Designing an antibody Fv against HemS

The binder covers a patch of helices, strand and loops on HemS, a hemin transport protein from Burkholderiales. The surface mixes charged and nonpolar side chains, and the sequence shown may be a single domain of the protein.

Target: MQPLDKSCVLDLLKDAALEKVSIMAFVGNAGMIQIHSGPVHKIAVMGPWINILDARFNLHLREDHIASAWVVKKPTVDGLVTSVELFDAKGDTIVMFFGERKPGTHELCEWRNVVERVAREGELCAA

Starting design: VH: EVQLQQSGGELAKPGASVKMSCKSSGYDFTLLDMHWAKQAAGAGLEWIGYIDPYIGATAYNAAFKGKATLAADKSSSTAYMAAAALTSEDSAVYYCAREYRGALDYWGQGTTLTVSS VL: DVLMTQAPLTLPVSLGDQASISCRSSQALNPDSMIAFLEWYLQKPGQSPALLIYKASNRYSGVPDRFSGSGSGTDFTLKISRVEAEDLGVYYCFQSAYLPRTFGGGTKLEIK

In silico complex, binder last:
């Protein structure tokens, strides 16, 4: 797991939209998980809210409620899978982002490239 | 290839208004904020403000509130800046620039405004 | 408003010299993160400004590796390891952490 500066989350979503990278967003709790798959086209910032405003994909993320963000590399039978995972101050998952994929396929190179670029730019410099 | 093409130079009389344009290509215009900056002859750069071209939200430097008005037309991928009640102090080159990563990574070629004395 | 102070105002060099330009901000440029929102631009004579460095130390695509940015908090530096003729012009720092965004006053890099 590699830490990601929380300010990089907007950069990640904007790059995915600009480069037309189709994503999966996993949101859930103890009783359910909702999964959205598809491209992102409409992103806007309104106060502390980072918003996806697509007609069939409305996601409204409180940037100020993100306590930590992580790039997670997961070995699978289909090769390495990369997620970006956001956690609140209690340590609970807010959302997980992946590149869109079906079982039996490698992850989108475009997704991996965007995540790695954003993570490199967000690396902390010790004081 | 990302390009920002600005409208041609303007000659205006004191008290008039002007509207200049910045047409973008090579990316989705609605995803990145568009900024404007002023550079008077022999002077440094001064930030005017930005517009979110999807929702139309703006922010202005207080020095330009009431002077400048920013707008965007999504259908033509064009940002606009209007300036009102012109004086000779408004004579300058005006740039549009798109925001990426908080930075202004592509700039238009500039529009020269000359306000006669 | 965040005041951005550059030094020196004018920097005369010979080609091949190392050059160093300072930018200080009146407030820390990392309000909610460890990333400083400080950019460097070069404006060559008769041209629009062009981005060199973003987030204090990241070279923009196509910028030669002789350019490097460093610093954090309120103190930032742009270095050019070996000045070439194409590097001449006016350098601006810019803060993108606060509204209004603000530019430094500029540093003119010129031949001795």
């Amino acid at each position: 797991m590699q830490p990601l500066d929380k300010s990089c989350v907007l950069d990640l979503l904007k790059d995915a939209a600009l480069e037309k990278v189709s994503i999966m967003a996993f949101v859930g709790n103890a009783g359910m998980i909702q999964i959205h798959s598809g491209p992102v086209h409409k992103i806007a910032v309104m106060g502390p809210w980072i918003n996806i405003l697509d007609a069939r994909f409305n996601l409204h993320l409180r940037e100020d409620h993100i306590a930590s963000a992580w790039v997670v590399k997961k070995p699978t039978v289909d090769g390495l899978v990369t997620s970006v995972e956001l956690f609140d101050a209690k340590g609970d998952t807010i959302v997980m982002f992946f590149g869109e994929r079906k079982p039996g396929t490698h992850e989108l190179c475009e997704w991996r490239n965007v995540v790695e670029r954003v993570a490199r730019e967000g690396e902390l410099c010790a004081a | 290839e990302v390009q920002l093409q600005q409208s041609g130079g303007e000659l205006a009389k004191p008290g008039a208004s002007v509207k200049m344009s910045c047409k973008s290509s090579g990316y989705d215009f609605t995803l990145l904020d568009m900024h404007w900056a002023k550079q008077a002859a022999g002077a440094g750069l001064e930030w005017i403000g930005y517009i979110d071209p999807y929702i139309g939200a703006t922010a202005y430097n207080a020095a330009f509130k009431g002077k400048a008005t920013l707008a965007a037309d999504k259908s033509s991928s064009t940002a606009y800046m209007a300036a009102a009640a012109l004086t000779s102090e408004d004579s300058a080159v005006y740039y549009c620039a798109r925001e990426y990563r908080g930075a202004l990574d592509y700039w238009g070629q500039g529009t020269t405004l000359t306000v006669s004395s | 408003d965040v005041l951005m102070t550059q030094a020196p105002l004018t920097l005369p060099v010979s080609l091949g010299d190392q050059a160093s330009i300072s930018c200080r901000s009146s407030q820390a440029l990392n309000p909610d993160s460890m990333i400083a929102f400080l950019e460097w631009y070069l404006q060559k004579p008769g041209q629009s400004p062009a981005l060199l460095i973003y987030k204090a130390s990241n070279r923009y695509s196509g910028v030669p590796d002789r350019f490097s940015g460093s610093g954090s908090g309120t103190d930032f530096t742009l270095k050019i390891s070996r000045v070439e003729a194409e590097d001449l012009g006016v350098y601006y720092c810019f803060q993108s952490a606060y509204l209004p965004r603000t530019f430094g006053g500029g540093t003119k890099l010129e031949i001795k």

Every structure and binding effect here is computed, and none of these binders has been made or tested. Binder residues carry HC (heavy chain) or LC (light chain), unprefixed residues are the target's, and numbering is sequential along each chain. Each candidate is built from, and compared with, the working design, the best one so far.

Q: Suppose HC L32S and LC I35K are introduced together. What happens to predicted binding?

A: It likely weakens greatly, so the starting design stays. HC L32 rests against L18, whereas the small, polar serine finds no lasting partner. LC I35 lies against D5 and G122; lysine keeps G122, leaves D5 and hydrogen-bonds to the E123 backbone. Other HC residues pick up K42, but HC Y100 loses its hydrogen bond to D15. Lost nonpolar packing may be the cost, though neither substitution is isolated.

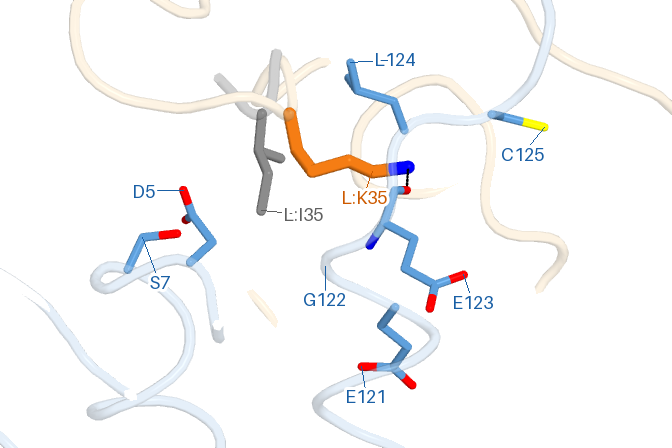
LC I35K is shown near D5, G122 and E123, with the old side chain gray, the new one orange and target residues blue. Dashes in these pictures mark polar contacts in a single prediction; some don't hold up in repeat predictions, and the text doesn't count them.

Q: Going by the prediction, would I regret ordering LC I35A with LC F37W?

A: Probably; computed binding gets worse, and the pair is dropped. Alanine gives up the contacts of LC I35 with D5 and G122 and meets C125 instead. Tryptophan only grazes S7, as LC F37 does. The larger ring thus seems to offer nothing to offset the shortened neighbour.

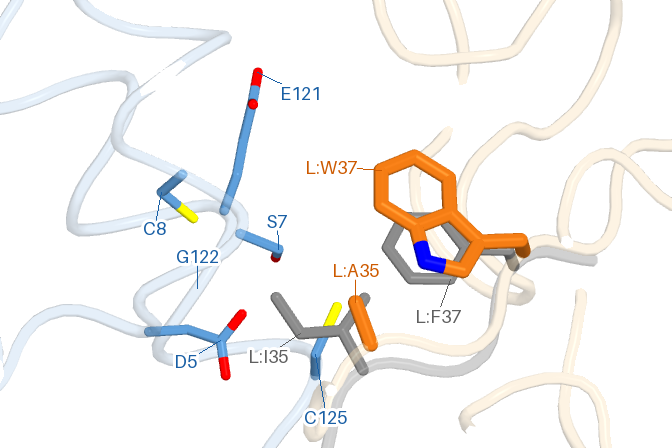
LC I35A and LC F37W are shown near D5, S7, G122 and C125.

Q: Does LC A97K weaken or strengthen the modelled association with the target?

A: It strengthens it in the model, and this candidate becomes the working design. Neither alanine nor lysine at this CDR-L3 position holds a steady target contact. Elsewhere, HC T30 and HC L31 gain contact with K42, and HC L31 with H41, while packing on A17, A44 and L53 is lost. The contacts do not explain the gain, which may be indirect.

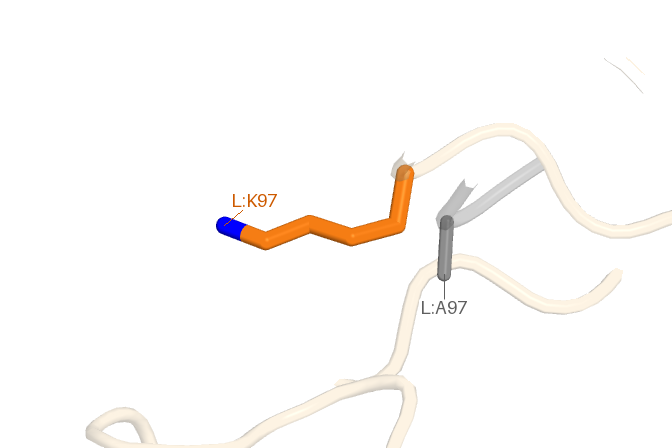
LC A97K is shown, with no target residue close enough to be drawn.

Q: Would a candidate with LC F37L and LC K55I be preferred for engaging the target?

A: No, the working design is predicted to bind far better and is retained. In it, LC F37 lies against S7, and LC K55 in CDR-L2 forms a salt bridge with D11 and touches C125. The candidate cannot be placed reliably on the target. Isoleucine cannot pair with a carboxylate, a plausible cause, although the lost aromatic ring may also matter.

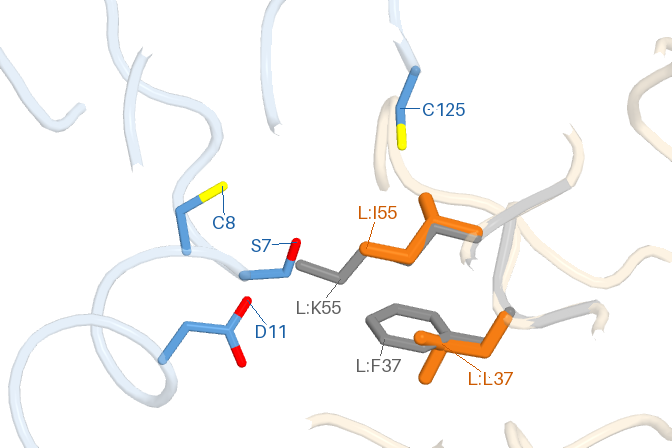
LC K55I and LC F37L are laid onto the earlier design's pose, near S7, C8, D11 and C125.

Q: How does HC Y100G with LC I35L compare with the working design in expected affinity?

A: It falls far short in the prediction and is set aside. HC Y100 in CDR-H3 hydrogen-bonds to D15 and leans on L18, while LC I35 contacts D5, G122 and C125. The candidate's binding position is uncertain. Glycine removes both hydroxyl and ring and makes the loop more flexible, which probably matters more than the mild change to leucine, but the pair cannot show that.

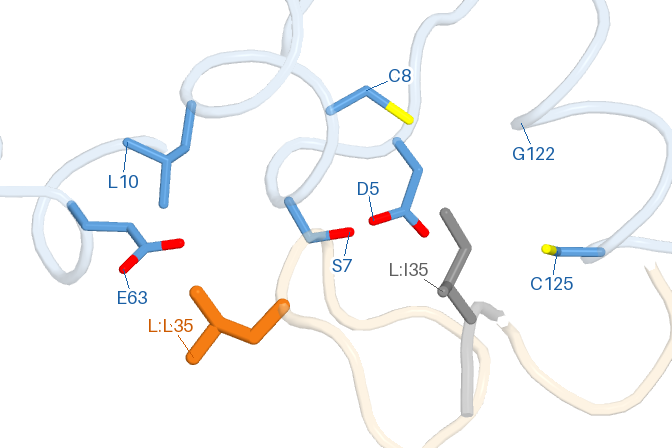
LC I35L is laid onto the earlier design's pose, near D5, G122 and C125.

Q: Suppose HC R101Y is introduced alone. What happens to modelled binding?

A: It probably weakens sharply, so the working design stands. HC R101 in CDR-H3 lies against D11 and forms salt bridges with D15 and E121, despite the like charge of R117 nearby. With tyrosine, no dependable arrangement of the complex emerges. This single substitution suggests that the acidic cluster needs a positive partner that a neutral ring cannot replace.

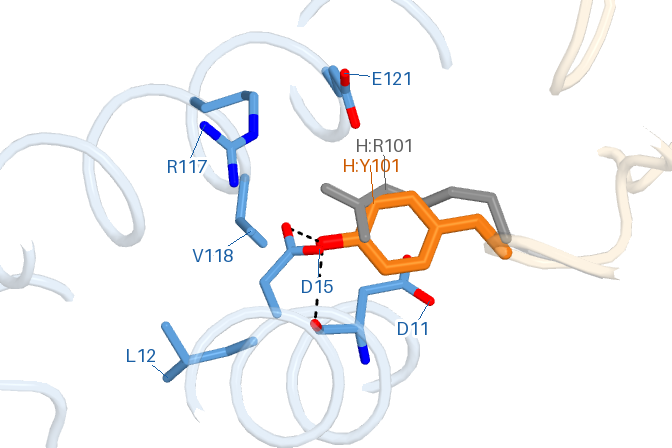
HC R101Y is shown near D11, D15, R117 and E121.

Q: Is LC M34R something I'd regret ordering, as far as predicted binding goes?

A: Not really; computed binding is about unchanged, and the methionine stays. This CDR-L1 residue hydrogen-bonds to D5 through its backbone. Arginine keeps that bond and adds contact with A126. A main-chain bond can survive a side-chain swap, which may explain the tolerance.

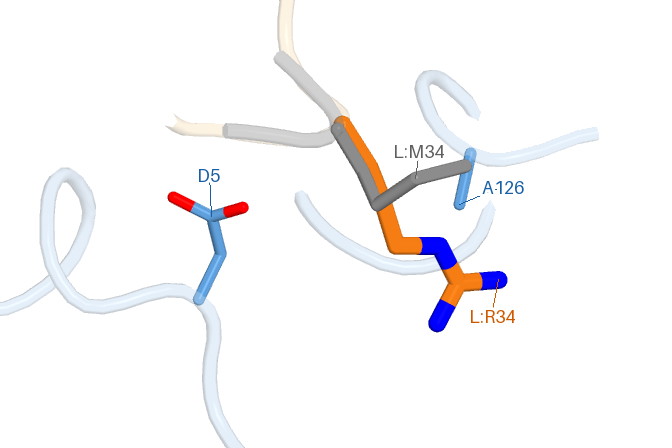
LC M34R is shown near D5 and A126.

Q: Do HC L31G and HC Y54Q together weaken or strengthen the predicted association?

A: They weaken it greatly in the model, and neither is kept. HC L31 in CDR-H1 rests on L18, H41 and K42, and HC Y54 in CDR-H2 also covers H41 and K42. No trustworthy bound structure results for the candidate. Removing one side chain and making the other more polar probably strips away too much nonpolar contact, though their shares are unknown.

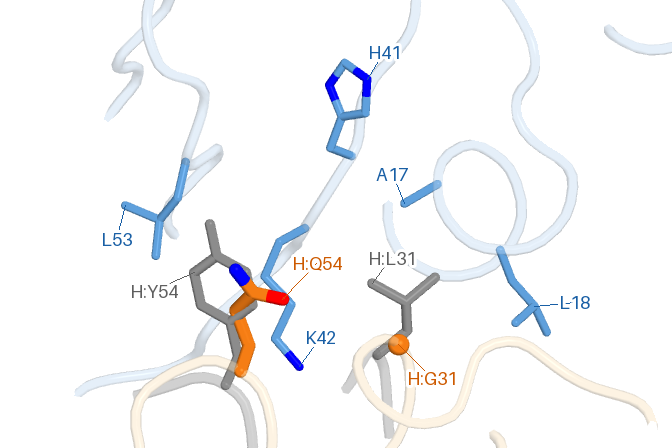
HC L31G and HC Y54Q are shown near L18, H41 and K42.

Q: Would LC I35Y with LC F37W be preferred over the working design?

A: No, the working design is expected to bind far better and remains. Where LC I35 meets D5, G122 and C125, tyrosine meets D5, C8, E121 and G122 and hydrogen-bonds to the backbone of E121 and G122. Tryptophan merely brushes S7, on which LC F37 rests. The added contacts do not explain the loss; the bulky rings may fit poorly together in CDR-L1.

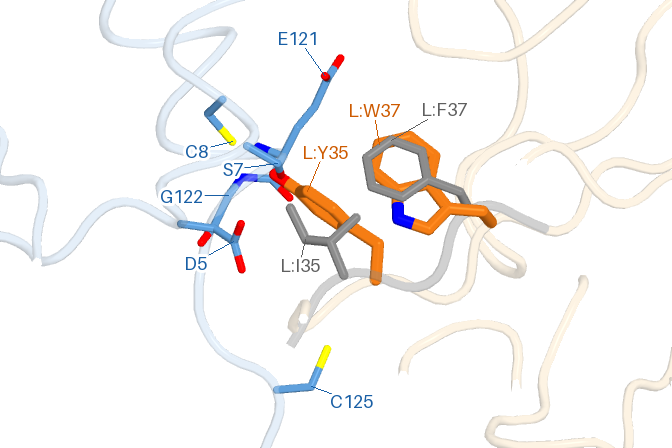
LC I35Y and LC F37W are shown near D5, S7, C8, E121 and G122.

Q: How does LC N58A compare with the working design in computed affinity?

A: It matches it closely in the prediction and is not adopted. LC N58 in CDR-L2 touches L124, while alanine has no regular partner. Salt bridges appear from HC R101 to D11 and from LC K55 to E121, and LC Y54 stops packing on E121. Either the L124 contact is worth little or these shifts compensate.

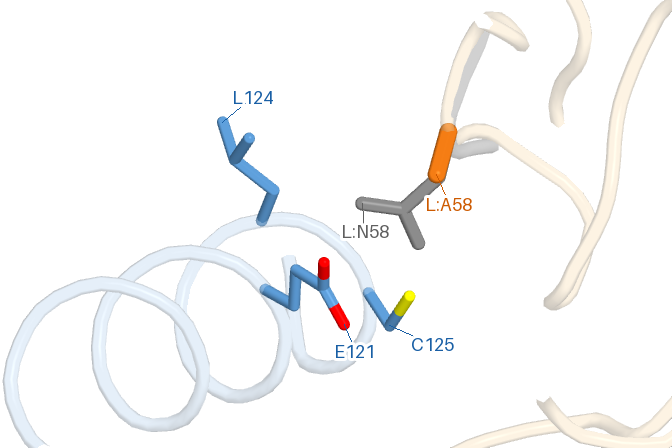
LC N58A is shown near E121, L124 and C125.

Q: Suppose HC D52Y and LC N58M are introduced. What happens to predicted binding?

A: It likely becomes much weaker, and both are discarded. HC D52 in CDR-H2 forms a salt bridge with K42; tyrosine instead lies against I43 and A44 and hydrogen-bonds to the I43 backbone. Methionine contacts E121 in place of L124. The HC T30 bond to K42 and the HC Y54 contact with H41 also disappear. Since LC N58 tolerates alanine, the tyrosine is the likelier cause, through lost charge or added bulk, but methionine is not cleared.

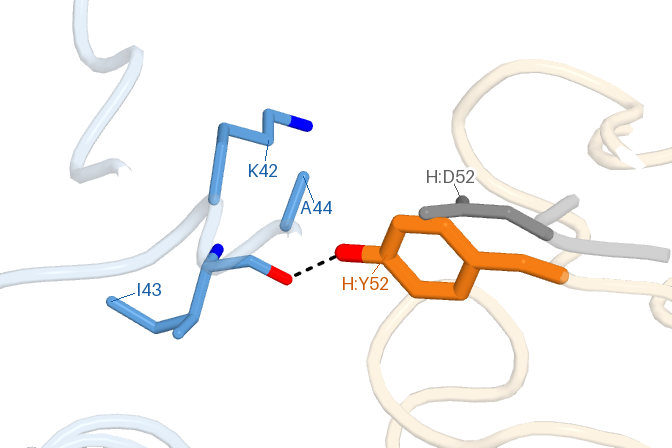
HC D52Y is shown near K42, I43 and A44.

Q: On the modelled evidence, would I regret ordering HC D33E with HC G102R?

A: No, predicted binding improves, and both enter the working design. Neither original residue contacts the target consistently. Glutamate in CDR-H1, one methylene longer than aspartate, reaches K14 for a salt bridge. Arginine in CDR-H3 only skims S7, L10 and D11, though its charge may suit that acidic neighbourhood. HC I55 regains A44, and LC K55 pairs with E121. The K14 bridge is an appealing explanation, but the credit belongs to the pair.

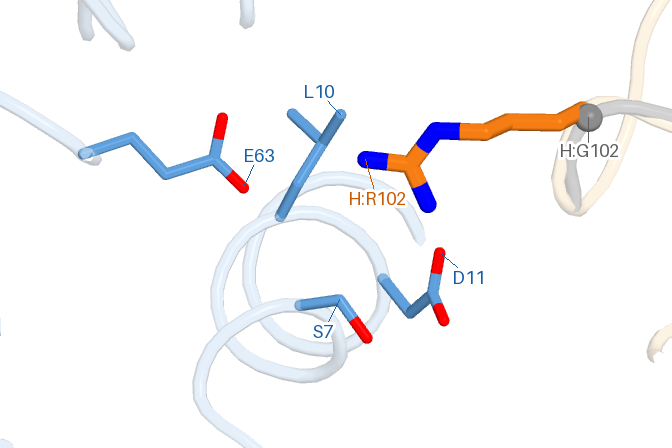
HC G102R is shown near S7, L10 and D11.

Q: Do HC R101F and LC Y54W weaken or strengthen the computed association?

A: They weaken it severely in the model, so the working design holds. Phenylalanine lies against D11, D15, R117 and V118 but cannot form the salt bridges of HC R101 with D15 and E121. The framework residue LC Y54 hydrogen-bonds to and rests on E121, whereas tryptophan makes no stable contact. LC K55 also loses E121. As with HC R101Y, a ring seems a poor substitute for charge, although the tryptophan may add to the loss.

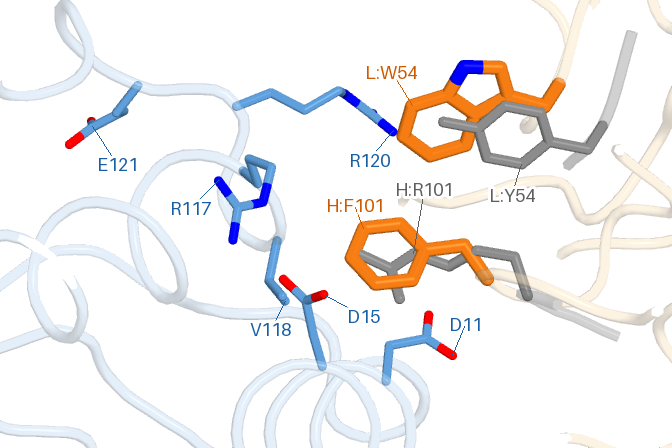
HC R101F and LC Y54W are shown near D11, D15, R117 and E121.

Q: Would HC Y54L with LC S33D be preferred for engaging the target?

A: Yes, it is predicted to bind better and becomes the working design. HC Y54 covers H41, K42 and L53, while leucine sits on K42 and I43. HC L31 gains a backbone hydrogen bond to K14 and contact with A17, while it, HC T30 and HC D52 let go of K42. LC S33 hardly reaches D5, and aspartate puts a like charge beside it, which does not explain a gain. The smaller nonpolar leucine may let the HC loops settle better, but neither substitution is tested alone.

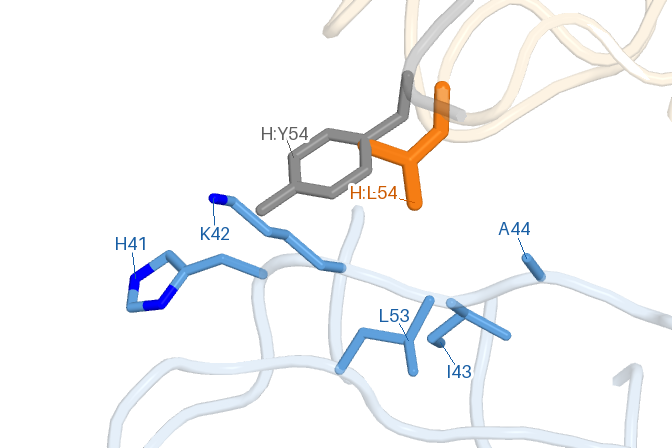
HC Y54L is shown near H41, K42, I43 and L53.

This last working design is the best overall, carrying HC D33E, HC Y54L, HC G102R, LC S33D and LC A97K. It is predicted to bind far better than the start, with a confidently modelled interface.

Final design: VH: EVQLQQSGGELAKPGASVKMSCKSSGYDFTLLEMHWAKQAAGAGLEWIGYIDPLIGATAYNAAFKGKATLAADKSSSTAYMAAAALTSEDSAVYYCAREYRRALDYWGQGTTLTVSS VL: DVLMTQAPLTLPVSLGDQASISCRSSQALNPDDMIAFLEWYLQKPGQSPALLIYKASNRYSGVPDRFSGSGSGTDFTLKISRVEAEDLGVYYCFQSKYLPRTFGGGTKLEIK

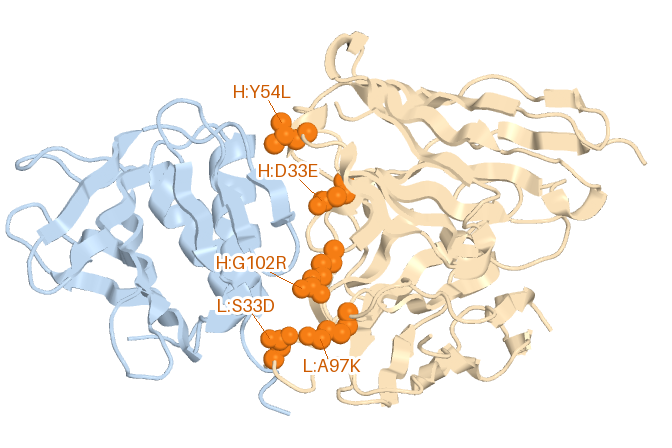
The final complex is shown with the target pale blue, the binder pale orange and side chains that differ from the start as orange spheres.

The predictions favor a binder that answers this target's charges. The clearest case is arginine at HC 101, facing D15 and E121. They also favor lysine at LC 55 for D11, glutamate at HC 33 for K14, and tyrosines at HC 100 and LC 54 to hydrogen-bond with D15 and E121. Nonpolar side chains suit the rest: leucines at HC 31 and HC 32 over L18, HC L54 and HC I55 along K42 to M46, LC I35 against D5 and G122, and LC F37 on S7. Most of these preferences are inferred from paired substitutions.

LC M34 and LC N58 appear to tolerate some change, and the salt bridge to K42 seems dispensable. The predictions argue against trading the charges at HC 101 or LC 55 for neutral side chains, trimming those that cover L18, or putting bulky rings at HC 52, LC 35 and LC 37, even where a ring adds contacts.